Engineer: The target is a bacterial GIY-YIG domain-containing protein: MVQEYKGPYQYSDKVVGDWNSDEIGVYYCGYLSNGKLTVLYVGRGVGDGGIRGRLLNHLRNDYWPDVTHFGYRVCSTTKEAEDFEASEIKRLQPKYNKQGK

The starting binder is a nanobody: QVQLQESGGGLVQAGGSLRLSCAASERGVFTDFAGWYRQAPGKEREFVATIFGDGVTNYADSVKGRFTISRDNAKNTVYLQMNSLKPEDTAVYYCAARETVRGRATSYWGQGTQVTVSS

A model of the two together, with the target as the first chain:
Amino acid sequence: MVQEYKGPYQYSDKVVGDWNSDEIGVYYCGYLSNGKLTVLYVGRGVGDGGIRGRLLNHLRNDYWPDVTHFGYRVCSTTKEAEDFEASEIKRLQPKYNKQGK
Amino acid sequence: QVQLQESGGGLVQAGGSLRLSCAASERGVFTDFAGWYRQAPGKEREFVATIFGDGVTNYADSVKGRFTISRDNAKNTVYLQMNSLKPEDTAVYYCAARETVRGRATSYWGQGTQVTVSS
Repeated sequence: MVQEYKGPYQYSDKVVGDWNSDEIGVYYCGYLSNGKLTVLYVGRGVGDGGIRGRLLNHLRNDYWPDVTHFGYRVCSTTKEAEDFEASEIKRLQPKYNKQGK
Repeated sequence: QVQLQESGGGLVQAGGSLRLSCAASERGVFTDFAGWYRQAPGKEREFVATIFGDGVTNYADSVKGRFTISRDNAKNTVYLQMNSLKPEDTAVYYCAARETVRGRATSYWGQGTQVTVSS
């Protein structure tokens, strides 16, 4: 079962690094507009380190200067995360997921 | 090839002000996004201030109320006004842009300008 949205949080090595989690699921990267996250990218974290591990990888290897905040939703299984990610990409049409299709 | 060039860095006493500028070598580079980042020795690069095509701005919590980003698209230039500077603001400041061309997002980074705030 997909858990409720959690966020927005500042997108930084400190915030993500200090987060003690191996939870898997879907994450949303973007910026704040009127206190709400405007989503630029949707991804999933299902391997070692889960959501946190994927966000750290992006912060250290694929630095996106227009992403300032993130949020996430925890999933129970890898398949649930994969299906939910696809559903959220279709629903939100994020700028960088459309370019990557 | 797009190039970004920062200027306006230097040495300033705590409480002082500096204004950074970043010029792009081509038109339109800052249309969708421009931002300022900084990196102090031994630390990770951190977001400082960003401005988007619709004018939305975001600021790191540590600089809110003290720093202001602005953009002049006619001059292909983005600015960072830094007021009430603290020694903790000492870092190399980088200008960034991200634009979409033919469906591909490309990020550009400047070479950086040193800001040193003495106590």

Where do they meet?

Analyst: Binder F33, Y37, A96, R98, S107 and W109 gather around P65 in a target loop. CDR2 lies against target strand residues Y31, L32, S33 and T68, while CDR3 reaches target Y96 and Q99. Numbering is sequential along each chain, not an antibody scheme. All structures and outcomes here come from prediction, with no affinity measured.

Engineer: Binder F33, in CDR1, rests against target P65 and D66. What does F33K do?

Analyst: It is strongly disfavored by the calculation. No reliable pose emerges, perhaps because a flexible, charged chain cannot replace a flat ring against proline.

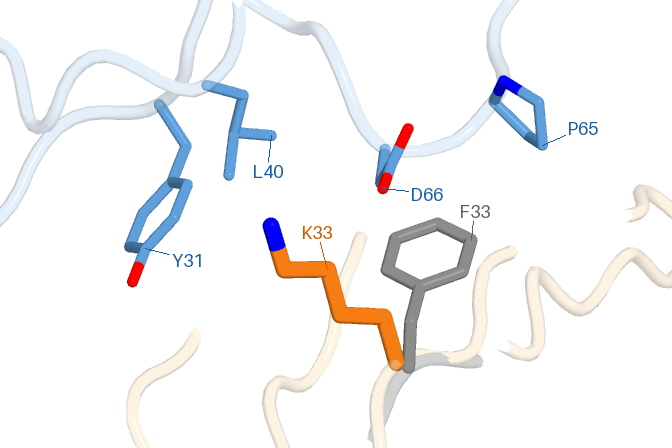
F33K is overlaid on the earlier pose near target Y31, P65 and D66, with the old side chain gray, the new one orange and target residues blue. Only one of the repeated predictions is pictured each time, with dashes for its possible hydrogen bonds; a bond that most other predictions lack is treated as absent in the text.

Engineer: What about F52L+T100L+G103Q? Binder F52 contacts target Y31 and D66, T100 grazes target K95, Y96 and Q99, and G103 brushes that same Q99.

Analyst: That gives a large predicted loss. The binder cannot be placed with confidence, and this candidate cannot separate the three effects.

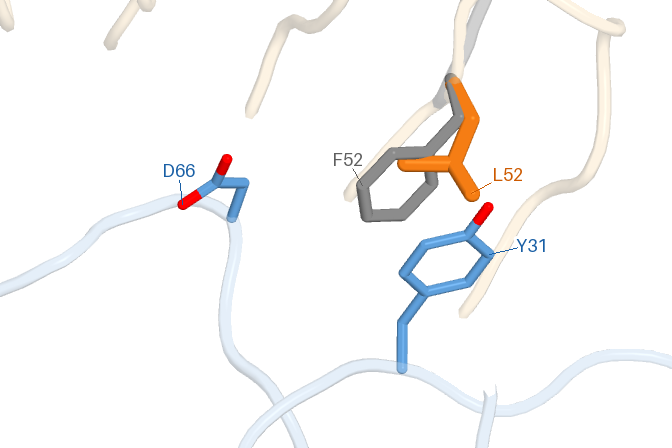
F52L is overlaid on the earlier pose beside target Y31 and D66.

Engineer: And F33E, replacing the ring on target P65 and D66 with an acid?

Analyst: The calculation heavily disfavors it and finds no dependable pose. The mutation probably uncovers the proline while bringing a negative charge near target D66.

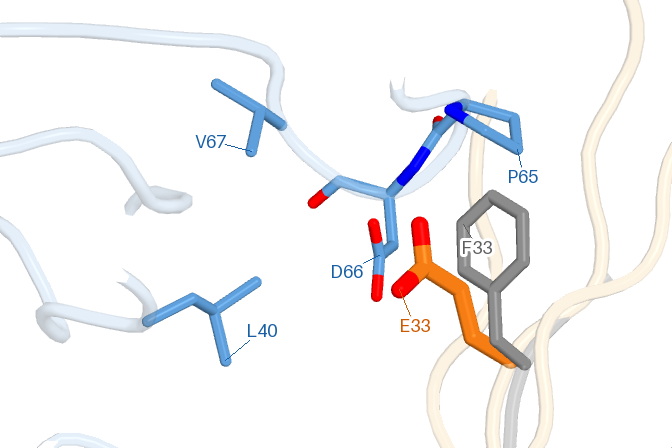
F33E is superimposed on the earlier pose near target P65, D66 and V67.

Engineer: How does D32W+F33W+F52N fare? Binder D32 has no steady contact, F33 meets target P65 and D66, and F52 meets target Y31 and D66.

Analyst: The predicted loss is large, and the pose is uncertain. Tryptophan might crowd the loop, or asparagine might cover the tyrosine poorly, but neither effect is isolated.

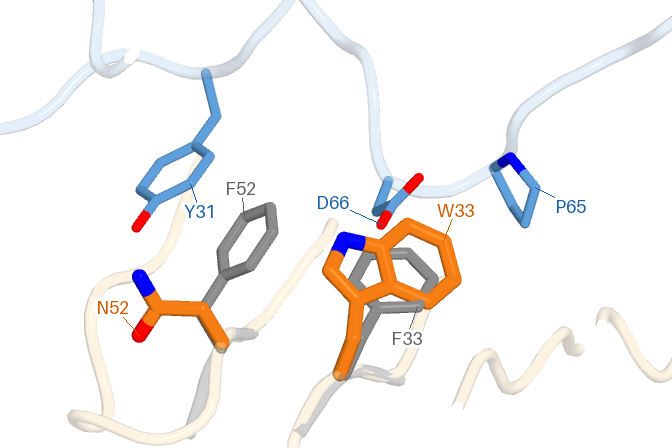
F33W+F52N is laid onto the earlier pose by target Y31, P65 and D66.

Engineer: Take F52R+V56S+R98A. Binder F52 touches target Y31 and D66, and V56 touches target Y31 and S33. Binder R98 lies against target P65, salt-bridges to D66 and hydrogen-bonds to Y96.

Analyst: This candidate is disfavored, so the starting sequence remains the working design. There is no trustworthy pose, possibly because several contacts are disturbed together.

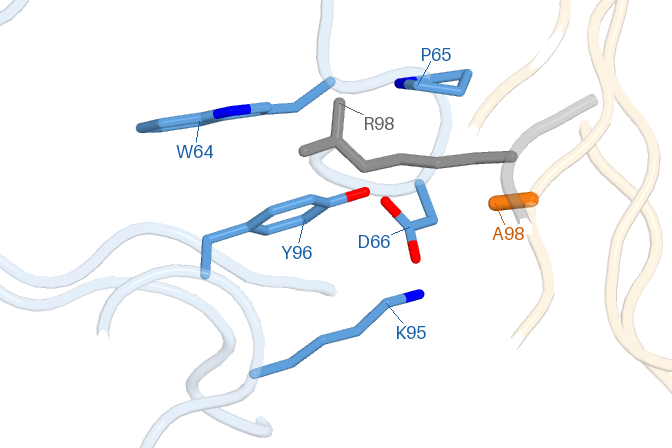
R98A is shown with target W64, P65, D66, K95 and Y96.

Engineer: What does F52H do at the CDR2 contact with target Y31 and D66?

Analyst: It is favored by the calculation and becomes the working design. Histidine touches the same residues, so the contacts do not explain the gain. A smaller, more polar ring may suit a spot between a tyrosine and an acid.

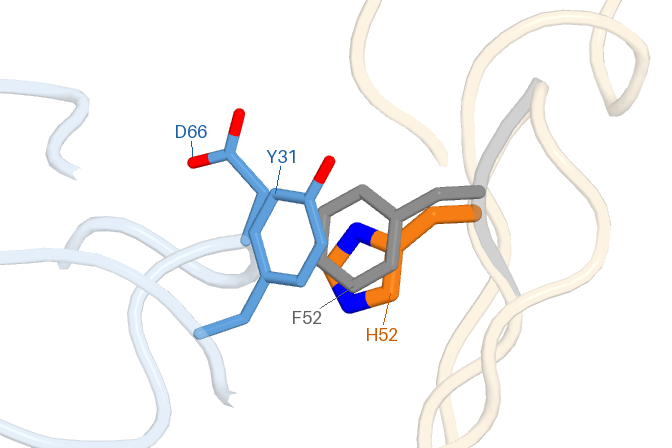
F52H is shown beside target Y31 and D66.

Engineer: From there, what if H52L puts leucine against target Y31 and D66?

Analyst: A large predicted loss follows, with no convincing placement. Since both phenylalanine and histidine are accommodated, a flat ring seems to matter more than hydrophobicity alone.

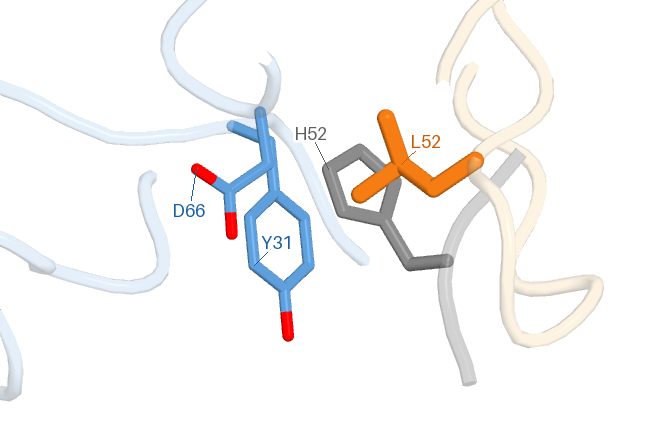
H52L appears with target Y31 and D66.

Engineer: Binder T100, in CDR3, now leans on target K95. How about T100I?

Analyst: That is a predicted gain, and it carries forward. Isoleucine spans target K95, Y96 and Q99, plausibly offering this helical patch more nonpolar surface. Binder D32 gains a salt bridge to target K95, although binder F47 leaves target Q10 and binder R98 loses its hydrogen bond to target Y96.

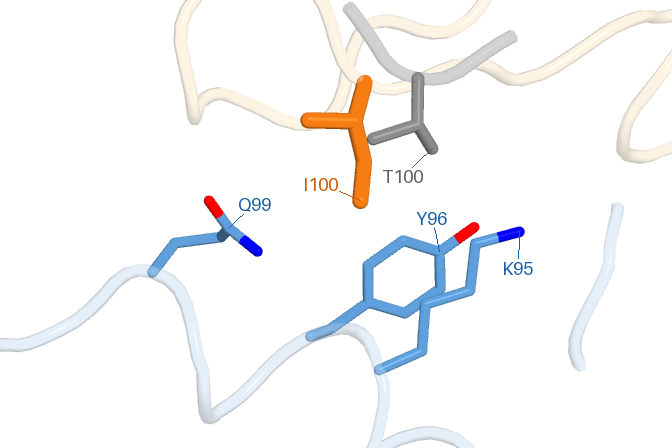
T100I is shown against target K95, Y96 and Q99.

Engineer: Binder R98 now contacts target W64, P65 and Y96 and salt-bridges to D66. What happens with R98L?

Analyst: The prediction is essentially unchanged, so the working design keeps arginine. Leucine touches only target P65 and D66. Binder F47, T50 and N58 gain packing, while D32, Y37 and D54 lose interactions. The salt bridge to target D66 appears dispensable when nonpolar packing takes its place.

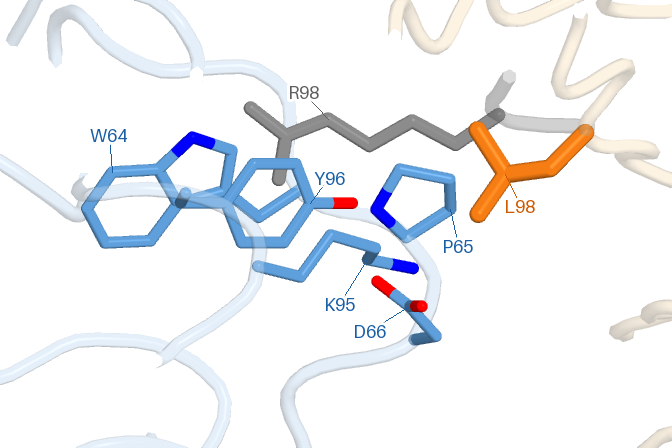
R98L appears among target W64, P65, D66, K95 and Y96.

Engineer: Consider R98V+E99R+I100T. Binder R98 has those same contacts, E99 has no steady partner, and I100 covers target K95, Y96 and Q99.

Analyst: The calculation favors it, making this the working design. Valine sits on target P65 and D66, while binder R99 and T100 make no steady contact. Binder F47 and D61 pick up target Q10, and binder N58 reaches target H69, though binder D32, D54 and A105 lose interactions. Compact packing at 98 may help, but no single mutation can take the credit.

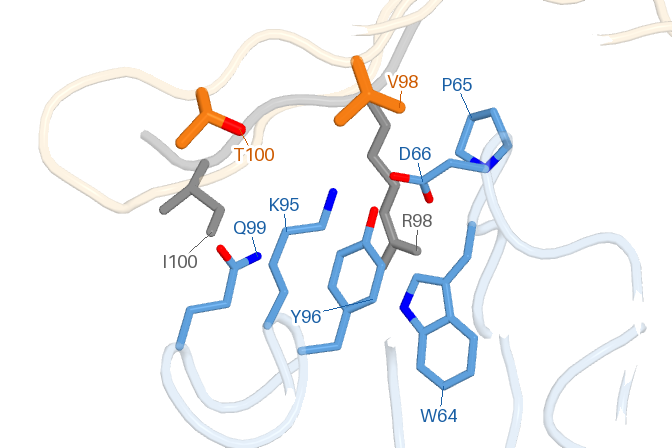
R98V+I100T is shown with target P65, D66, K95, Y96 and Q99.

Engineer: With binder V98 on target P65 and D66, what does V98T do?

Analyst: It comes out as a predicted loss. Threonine only skims target P65, D66, K95 and Y96. Its shape resembles valine's, so trading a methyl for a hydroxyl likely weakens nonpolar packing.

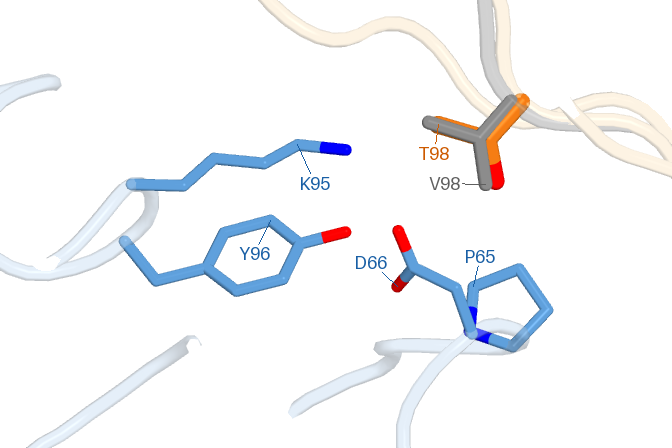
V98T appears near target P65, D66, K95 and Y96.

Engineer: And F33H, changing the ring that lies on target P65 and D66?

Analyst: The calculation disfavors it. Histidine keeps both contacts and adds a hydrogen bond to the target P65 backbone, which apparently does not compensate for losing phenylalanine's larger nonpolar face.

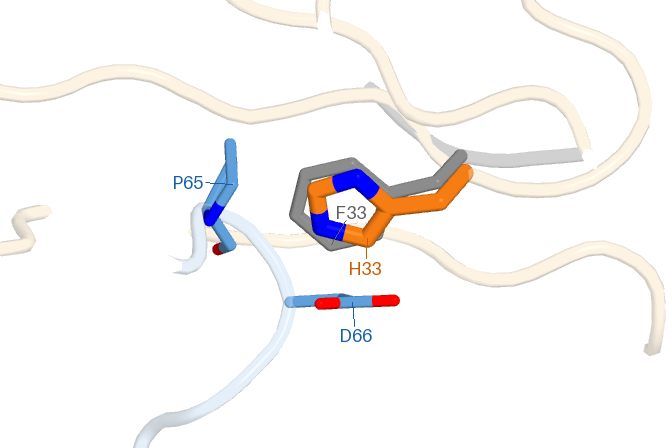
F33H is shown against target P65 and D66.

Engineer: What about N58P+R104F+A105K? Binder N58 hydrogen-bonds to target T68 and the L32 backbone, and touches H69. Binder R104 and A105 both hydrogen-bond to target Q99, and the alanine also meets target K95.

Analyst: It is strongly disfavored, and the pose shifts. Binder P58 touches target Y31, F104 has no steady partner, and K105 meets target W64 and Y96. Contacts with target Q10 disappear too. Proline cannot reproduce asparagine's hydrogen bonds, a plausible cause that is not isolated here.

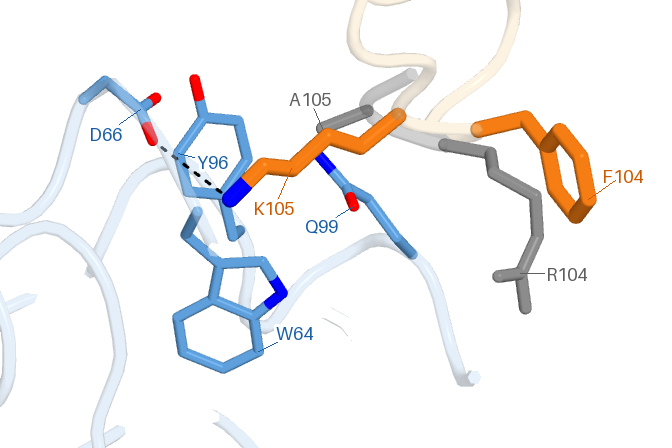
R104F+A105K is shown near target W64, D66, Y96 and Q99, with the old binder laid onto the new pose.

Engineer: How does F33R+A96Y+V98E compare? All three original residues touch target P65, and binder F33 and V98 also touch target D66.

Analyst: It brings a large predicted loss and no reliable pose. Added charge and bulk may together disrupt the nonpolar enclosure around the proline.

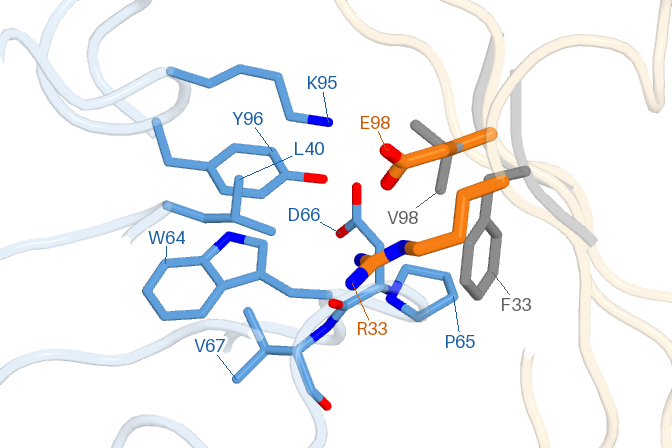
F33R+V98E is overlaid on the earlier pose near target W64, P65, D66 and Y96.

Engineer: Binder T50, in CDR2, sits against target T68. What does T50L give?

Analyst: The calculation strongly disfavors that candidate. Its placement is too uncertain to read contacts from, but leucine may be too bulky here.

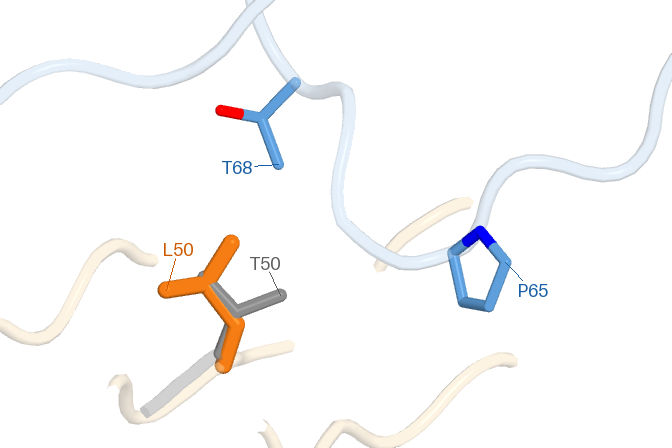
T50L appears beside target P65 and T68.

Engineer: And V98A, shortening the side chain on target P65 and D66?

Analyst: The result is a predicted loss. Alanine hardly reaches either residue, and binder A105 loses its packing against target K95. Position 98 seems to need enough bulk to reach the loop.

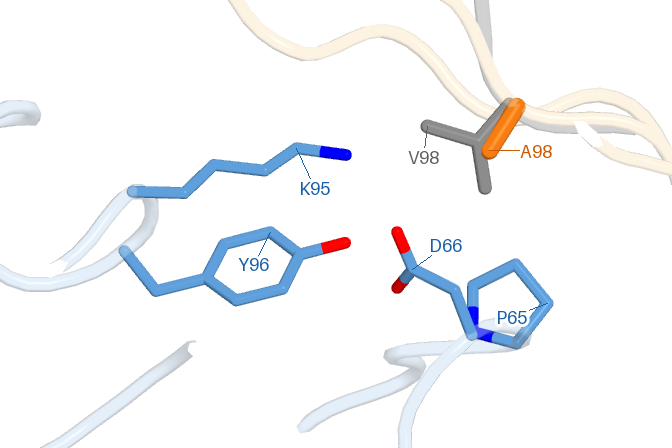
V98A is shown with target P65, D66, K95 and Y96.

Engineer: Binder H52 now contacts just target Y31. What about H52R?

Analyst: It is disfavored. Arginine keeps that contact and adds a hydrogen bond to the tyrosine, so contacts alone do not explain the loss. A compact ring may fit better than a long, flexible chain.

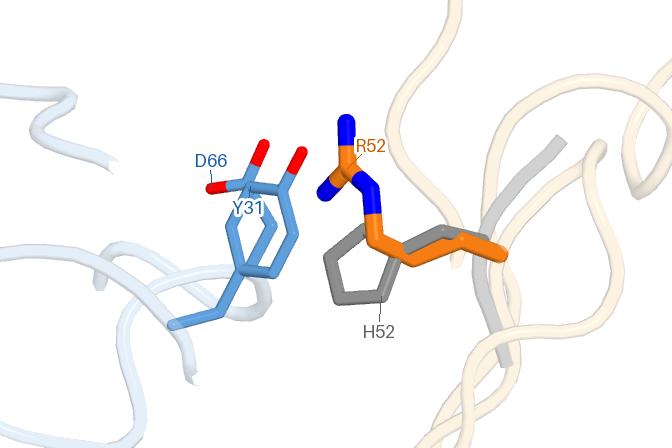
H52R appears near target Y31 and D66.

Engineer: Binder R104 hydrogen-bonds to the backbone of target Q99. How does R104W fare?

Analyst: The calculation is about neutral, and the working design stays. Tryptophan rests against target Q99, while binder F47 gains contact with target H69 and binder A105 with target Y96. This packing may offset the lost hydrogen bond.

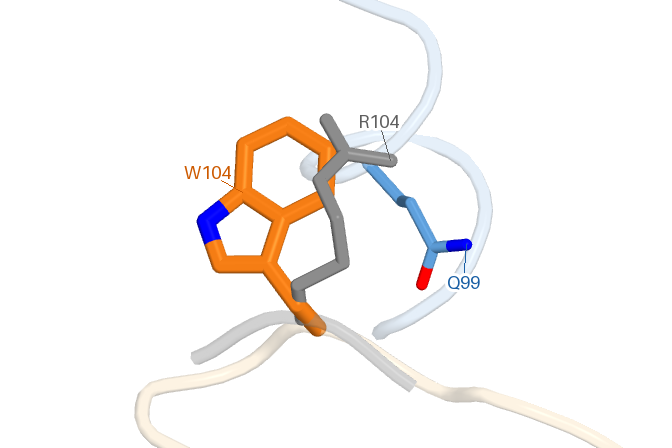
R104W is shown beside target Q99.

Engineer: What does F33L do where phenylalanine meets target P65 and D66?

Analyst: It produces a large predicted loss. Leucine still touches both, binder Y37 gains a hydrogen bond to the target W64 backbone, and binder N58 loses target H69. Those changes hardly explain the size of the loss, but an aromatic face may fit proline in a way a branched chain cannot.

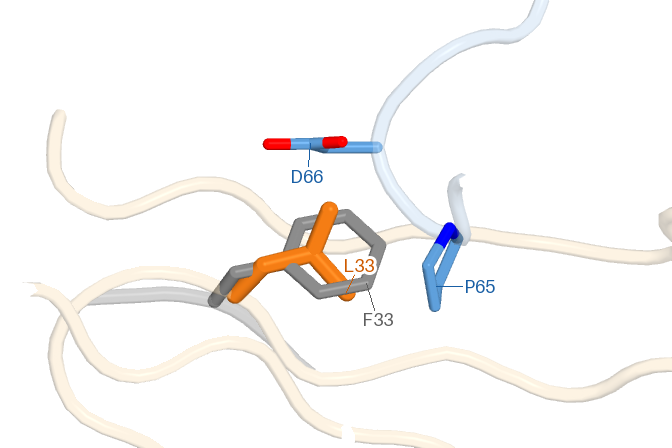
F33L appears against target P65 and D66.

Engineer: Which design comes out best overall?

Analyst: The one carrying F52H+R98V+E99R, with position 100 back at threonine. It shows a large predicted gain over the start and has a confidently modelled interface: QVQLQESGGGLVQAGGSLRLSCAASERGVFTDFAGWYRQAPGKEREFVATIHGDGVTNYADSVKGRFTISRDNAKNTVYLQMNSLKPEDTAVYYCAAVRTVRGRATSYWGQGTQVTVSS

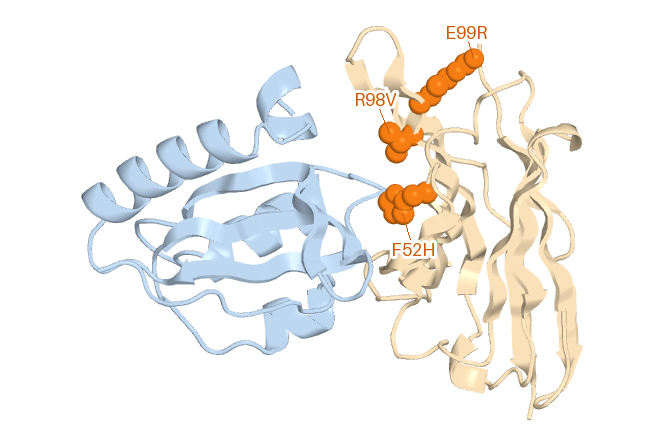
The whole final complex has the target pale blue, the binder pale orange and the side chains that differ from the start as orange spheres.

Engineer: So what does this target want from a binder?

Analyst: The predictions favor a largely nonpolar enclosure around target P65, with phenylalanine at binder 33, supported by Y37, A96 and W109. Binder 98 does well with valine, and leucine roughly matches arginine, suggesting that packing against the loop matters more than pairing with target D66.

Along the target strands, they favor a ring at binder 52, preferably histidine, against target Y31, and the small threonine at binder 50 against target T68. Binder N58 and its hydrogen bonds look worth keeping, though that evidence comes from combined mutations. Near target K95 to Q99 there seems to be more freedom: binder 104 accepts arginine or tryptophan, and isoleucine at 100 helps in one setting but is absent from the best design.

The calculations argue against charge, histidine or leucine at binder 33, leucine at 50, leucine or arginine at 52, and alanine or threonine at 98. At both 33 and 52, an added hydrogen bond does not make up for replacing the preferred ring.